Substitutions in a minibinder against a LuxR family regulator

The binder covered a broad, mostly helical surface of a LuxR family transcriptional regulator from the Terrabacteria group, where nonpolar patches lay among loops and charged side chains.

Target sequence: MVLMDLRLGPGLSGVETTRRLLTLRPVPRVLVVTNHDTDADILAAIEAGASGYLLKDTPPTELIAAVHAAAAGESALSPMVATRLMSRMRAPADAVLTAREIDVLVEVAAGHSNREIAKRLLLSEMTVKSHLVHIFSKLGVRSRTAAVDRARRDGLIG

Starting binder, 94 residues: MPPYERLEALINELYDAVRRGASSREIRRIRRRILRAVAAIEAELEGDEDDRDFWYQSRRRNAPLMAYVGYLARERGDEELRELQREYYRRVYR

All structures and binding outcomes here were computer predictions, not measurements. Each mutant was built on the working design, the best so far, and replaced it only if it came out ahead. Substitutions always refer to the binder.

Mutant 1. Glu5 to Ala, Leu65 to Pro, Glu75 to Tyr and Arg86 to Gln were likely a large setback. No reliable complex emerged. Leu65 had rested on target Met89, and Arg86 had formed a salt bridge with target Glu74. Proline may have disrupted the third helix, and glutamine lacked the charge for that bridge.

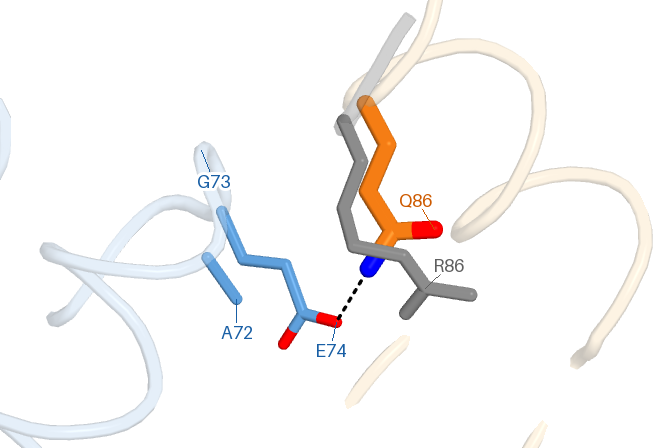
Arg86 to Gln beside target Ala72, Gly73 and Glu74, with the old side chain gray, the new one orange and target residues blue. Here and below, any dashes link polar atoms that lie close in one sampled model; the text counts only contacts that most of the models share.

Mutant 2. Glu49 to Asp, Pro64 to Tyr and Gln85 to Tyr gave a binder likely looser than the working design. Tyr64 kept proline's contacts with target Leu43, Glu47 and Met89 and added a hydrogen bond, but Tyr85 lost glutamine's hydrogen bonds to target Ser75. Position 49 stayed uninvolved. The binder shifted, perhaps to accommodate the rings, and its Arg74 lost a salt bridge to target Glu74.

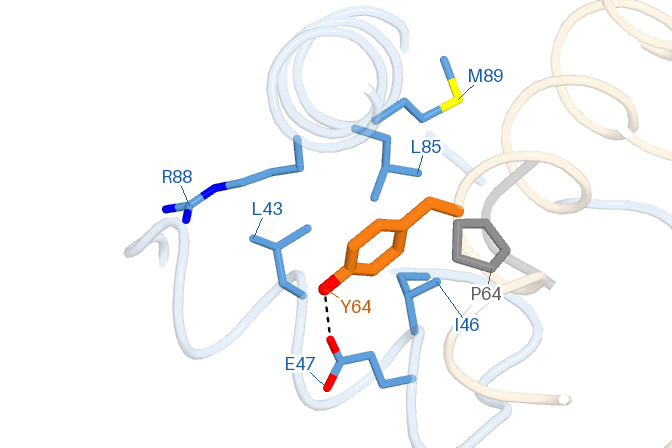
Pro64 to Tyr among target Leu43, Glu47, Arg88 and Met89.

Mutant 3. Tyr71 to Phe with Tyr89 to Arg was predicted to be favorable, and became the working design. Phe71 covered the same target Leu77, Pro79 and Ala82, a nonpolar patch with little apparent use for a hydroxyl. As the binder shifted, Arg89 traded tyrosine's hydrogen bond to target Ser75 for bonds to target Ser51 and the Gly49 backbone. Either change could have supplied the gain.

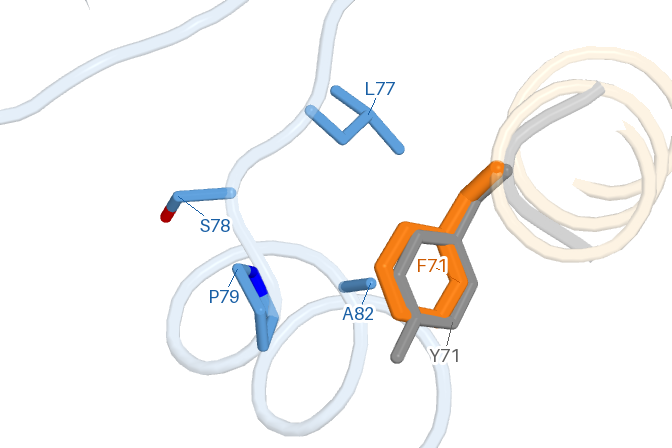
Tyr71 to Phe against target Leu77, Pro79 and Ala82.

Mutant 4. In silico, Pro64 to Val, Leu65 to Met, Gly70 to Ala and Arg94 to Met sharply lowered affinity. The binder could not be placed with confidence. Pro64 and Leu65 had both met target Met89, so even nonpolar replacements may have spoiled a close fit, though the other two changes could also have mattered.

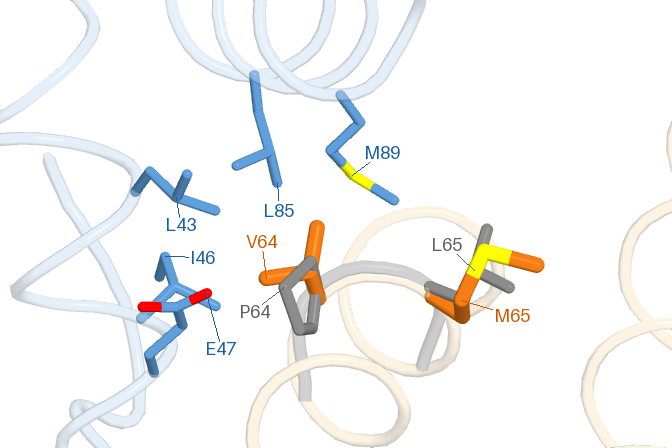
Pro64 to Val and Leu65 to Met, laid onto the earlier pose near target Leu43, Glu47 and Met89.

Mutant 5. Arg52 to Glu, Ala63 to Leu, Pro64 to Glu and Phe71 to Tyr made predicted binding much weaker. No dependable pose was found. Glu64 would have brought negative charge toward target Glu47, while Leu63 added bulk where alanine already touched target Ile46. Both were plausible liabilities.

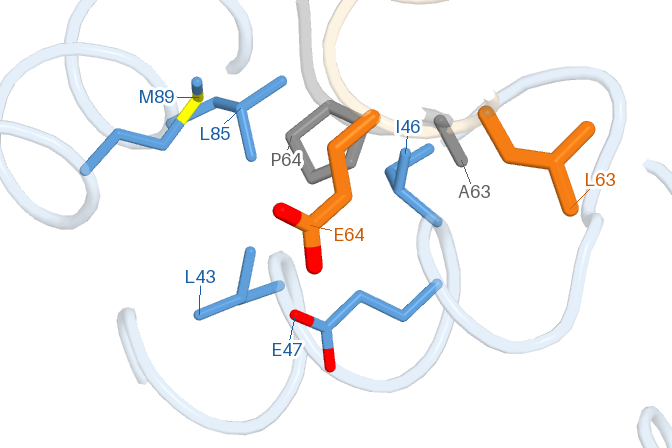
Pro64 to Glu and Ala63 to Leu, laid onto the earlier pose near target Leu43, Ile46 and Glu47.

Mutant 6. With Ala63 to Tyr, Ala67 to Trp, Tyr68 to Gln and Gln85 to His installed, the binder was expected to be far inferior. Its placement was uncertain. Two large rings on the target-facing side of the third helix may have crowded the interface, and Gln68 removed the ring that had covered target Ala82 and Met86.

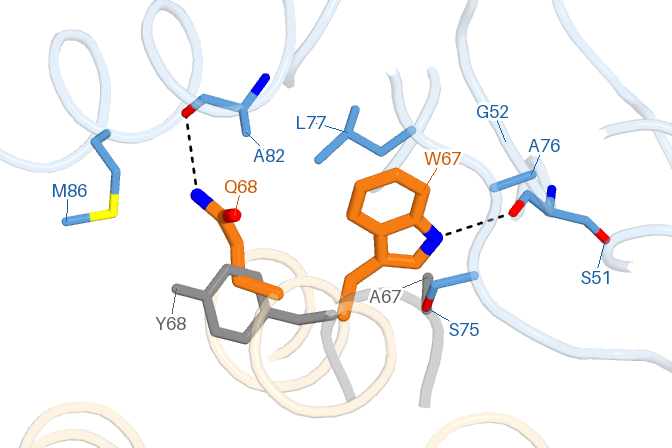
Ala67 to Trp and Tyr68 to Gln near target Ser75, Leu77, Ala82 and Met86.

Mutant 7. Asp53 to Gln, Gln57 to Glu and Arg60 to Ser were likely an improvement, and were carried forward. Ser60 replaced a salt bridge to target Glu47 with a hydrogen bond to that residue's backbone. Positions 53 and 57 made no lasting contact before or after. The shorter side chain may have let the binder resettle, since its Pro2 and Pro3 now reached the target helix bearing Met126, Lys129 and Val133.

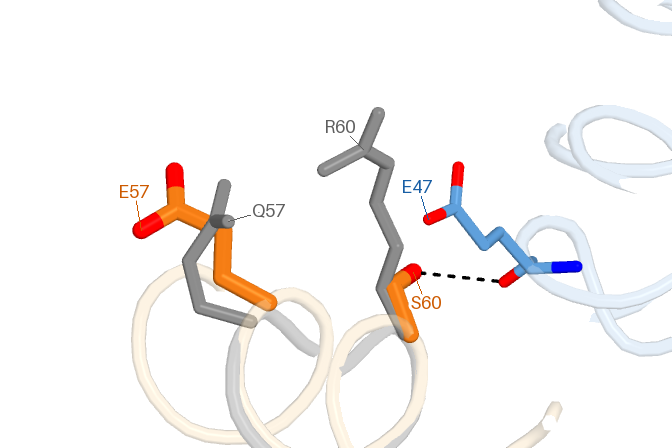
Arg60 to Ser and Gln57 to Glu with target Glu47, the old binder laid onto the new pose.

Mutant 8. Ser58 to Met and Gln85 to Asn left the binder likely on par with the working design, which was retained. Neither new residue engaged the target steadily, so Gln85's hydrogen bond to target Ser75 appeared dispensable. The binder shifted, giving up its Pro2 and Pro3 contacts while its Glu8 reached target Val133 and His134, perhaps an even exchange.

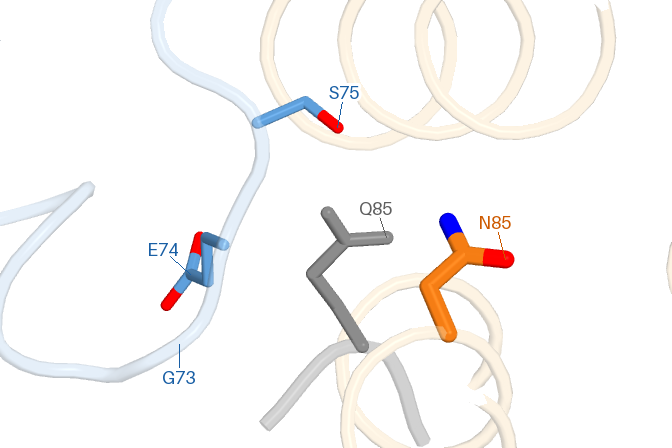
Gln85 to Asn beside target Gly73, Glu74 and Ser75.

Mutant 9. Tyr56 to Lys, Arg89 to Ser and Tyr93 to Trp had essentially no predicted effect, and were not kept. Lys56 let go of target Thr23, and Ser89 exchanged arginine's hydrogen bonds for one to target Arg29. Trp93 added target Ala48 to its contacts with Leu22 and Gly49. Gains and losses may have cancelled.

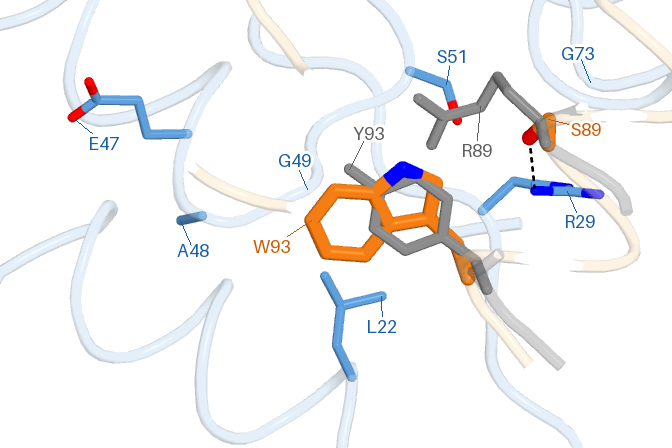
Tyr93 to Trp and Arg89 to Ser near target Leu22, Arg29, Ala48, Gly49 and Ser51.

Mutant 10. In silico, Tyr4 to Phe, Phe71 to Ile and Arg74 to Leu greatly reduced affinity. Phe4 kept target Met126 but lost Ser130. Ile71 no longer reached target Ser78 or Pro79, and Leu74 could not form the salt bridge to target Glu74. The cost was probably shared between reduced packing and the missing charge.

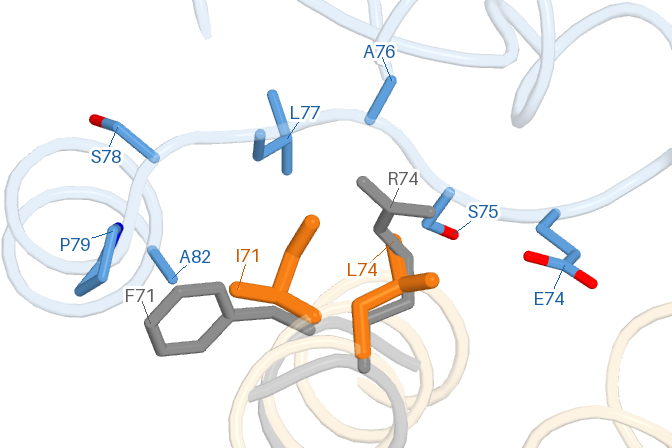
Phe71 to Ile and Arg74 to Leu near target Glu74, Leu77, Pro79 and Ala82.

Mutant 11. Ile41 to Ala, Phe54 to Tyr, Pro64 to Tyr and Arg86 to Glu made modelled binding far weaker. No trustworthy arrangement resulted. Ile41 and Phe54 had lain against the target helix running through Met126 and Ser130. Glu86 would have turned attraction to target Glu74 into repulsion, and Tyr64 had already appeared in the looser mutant 2.

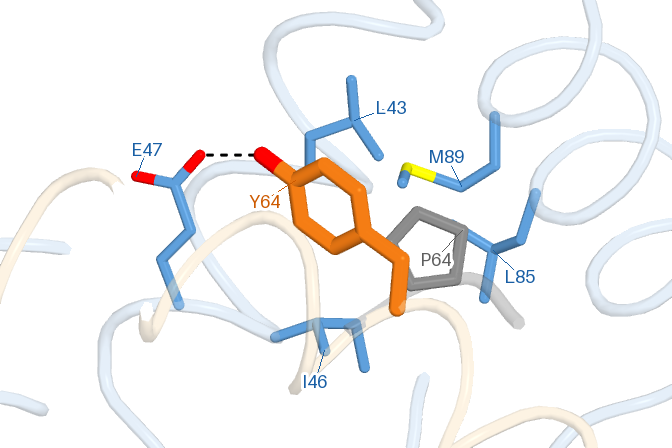
Pro64 to Tyr near target Leu43, Ile46, Glu47 and Met89.

Mutant 12. With Ile41 to Val and Arg86 to Trp in place, the binder was predicted to be inferior. The shorter Val41 lost target Met126. Trp86 hydrogen-bonded to the backbone of target Ala72 but gave up the Glu74 salt bridge. New hydrogen bonds to target His134 elsewhere apparently did not compensate.

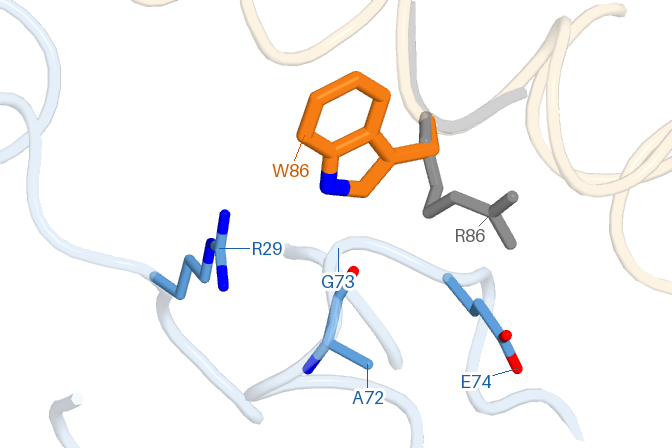
Arg86 to Trp beside target Ala72, Gly73 and Glu74.

Mutant 13. Arg59 to Leu, Ala63 to Ile and Phe71 to Thr were likely a major setback. Position 59 had hardly been involved, and Ile63, despite its size, only grazed target Ile46. Thr71 kept target Ala82 but lost Leu77, Ser78 and Pro79, again suggesting that this patch needed a broad ring.

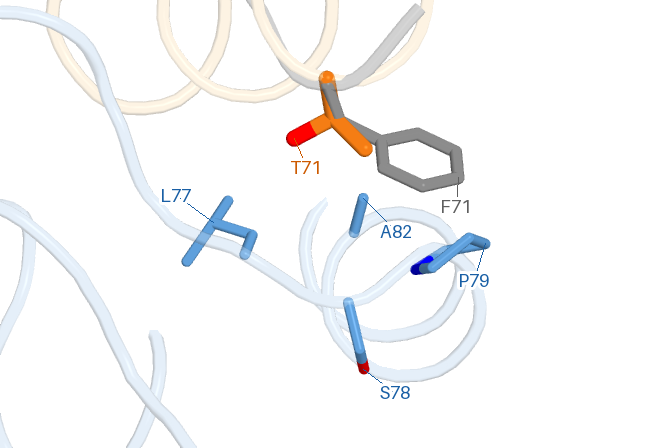
Phe71 to Thr against target Leu77, Ser78, Pro79 and Ala82.

Mutant 14. Tyr4 to Leu, Pro64 to Tyr and Tyr68 to Phe gave a binder likely much looser than the working design. There was no credible complex to inspect. Phe68 preserved the ring that had met target Ala82 and Met86, so suspicion fell more on the recurring Tyr64, although nothing isolated it.

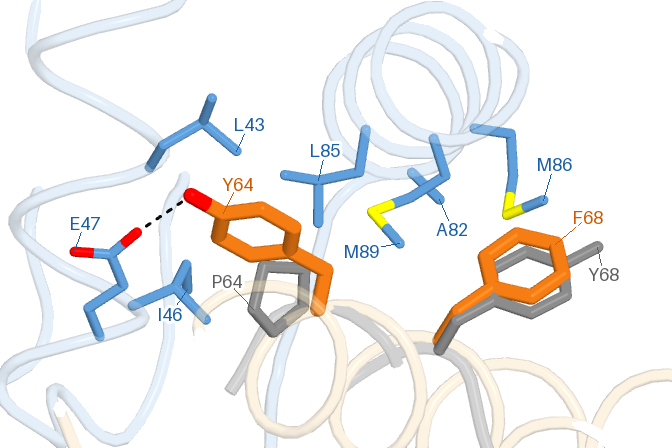
Pro64 to Tyr and Tyr68 to Phe near target Leu43, Glu47, Ala82, Met86 and Met89.

Mutant 15. Tyr4 to Met with Phe71 to Ile was predicted to be strongly unfavorable. The binding position was unresolved. Tyr4 had touched target Met126 and Ser130, and Phe71 the patch around target Pro79. Ile71 recurred from mutant 10, this time with binder Arg74 intact, which pointed toward the missing ring without clearing Met4.

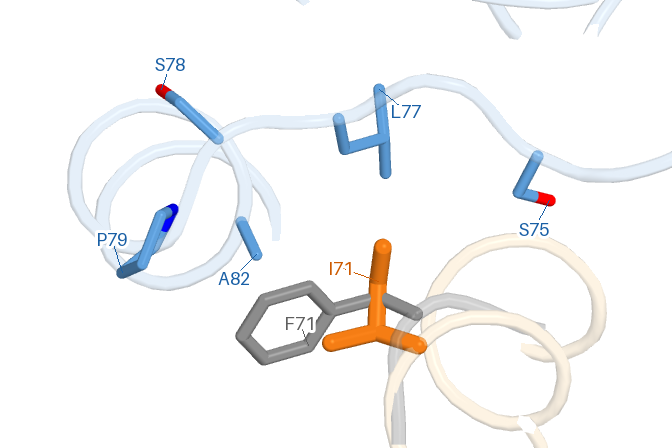
Phe71 to Ile, laid onto the earlier pose near target Leu77, Pro79 and Ala82.

Mutant 16. In silico, Tyr4 to Ile, Ser58 to Met, Ala67 to Met and Gln85 to Asn raised affinity, and were kept. Ile4 added target Lys129 and Val133 to Met126 and Ser130. Met67 retained alanine's backbone hydrogen bond to target Ser75 while packing against target Ile46, Ser51, Ser75 and Leu77. Its flexible chain may have fitted where the rigid tryptophan of mutant 6 could not. Met58 and Asn85 had been neutral together in mutant 8, so the gain probably came from Ile4, Met67 or both.

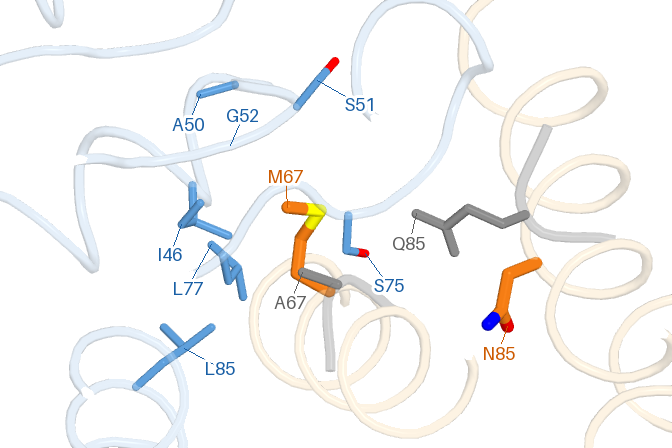
Ala67 to Met and Gln85 to Asn near target Ile46, Ser51, Ser75 and Leu77.

Mutant 16, which inherited the substitutions of mutants 3 and 7, was the best overall. It had a confidently modelled interface and was predicted to bind far better than the starting design.

Final binder: MPPIERLEALINELYDAVRRGASSREIRRIRRRILRAVAAIEAELEGDEDDRQFWYEMRSRNAPLMMYVGFLARERGDEELRELNREYRRRVYR

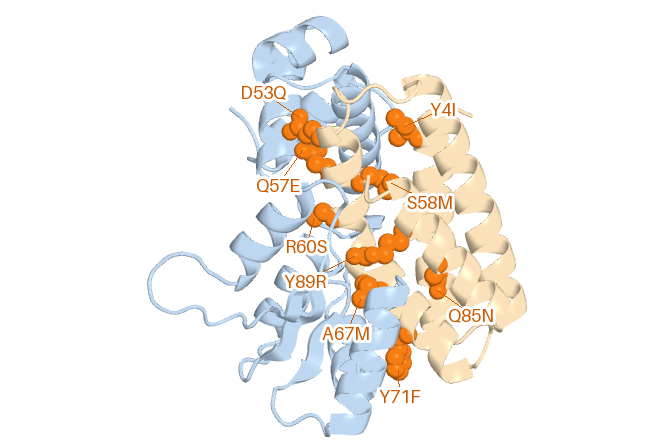
The final complex, with the target pale blue, the binder pale orange and side chains that differ from the start as orange spheres.

The predictions favored a nonpolar core along the binder's third helix: small Ala63 against target Ile46, compact Pro64 among target Leu43, Leu85 and Met89, and Leu65 beside it. Flexible Met67 reached between target Ile46 and Leu77, while the rings of Tyr68 and Phe71 covered target Met86, Ala82 and Pro79. Binder Ile4 and Phe54 formed a second patch at target Met126 and Ser130.

Around these, the predictions favored positive charge at binder positions 74, 82 and 86, facing target Glu74, and accepted a small polar residue at 60. Positions 56, 58, 85, 89 and 93 tolerated some change. They disfavored replacing Pro64, enlarging Ala63, removing the ring at 71, or losing Arg74 or Arg86, though each of those lessons came from substitutions made in combination.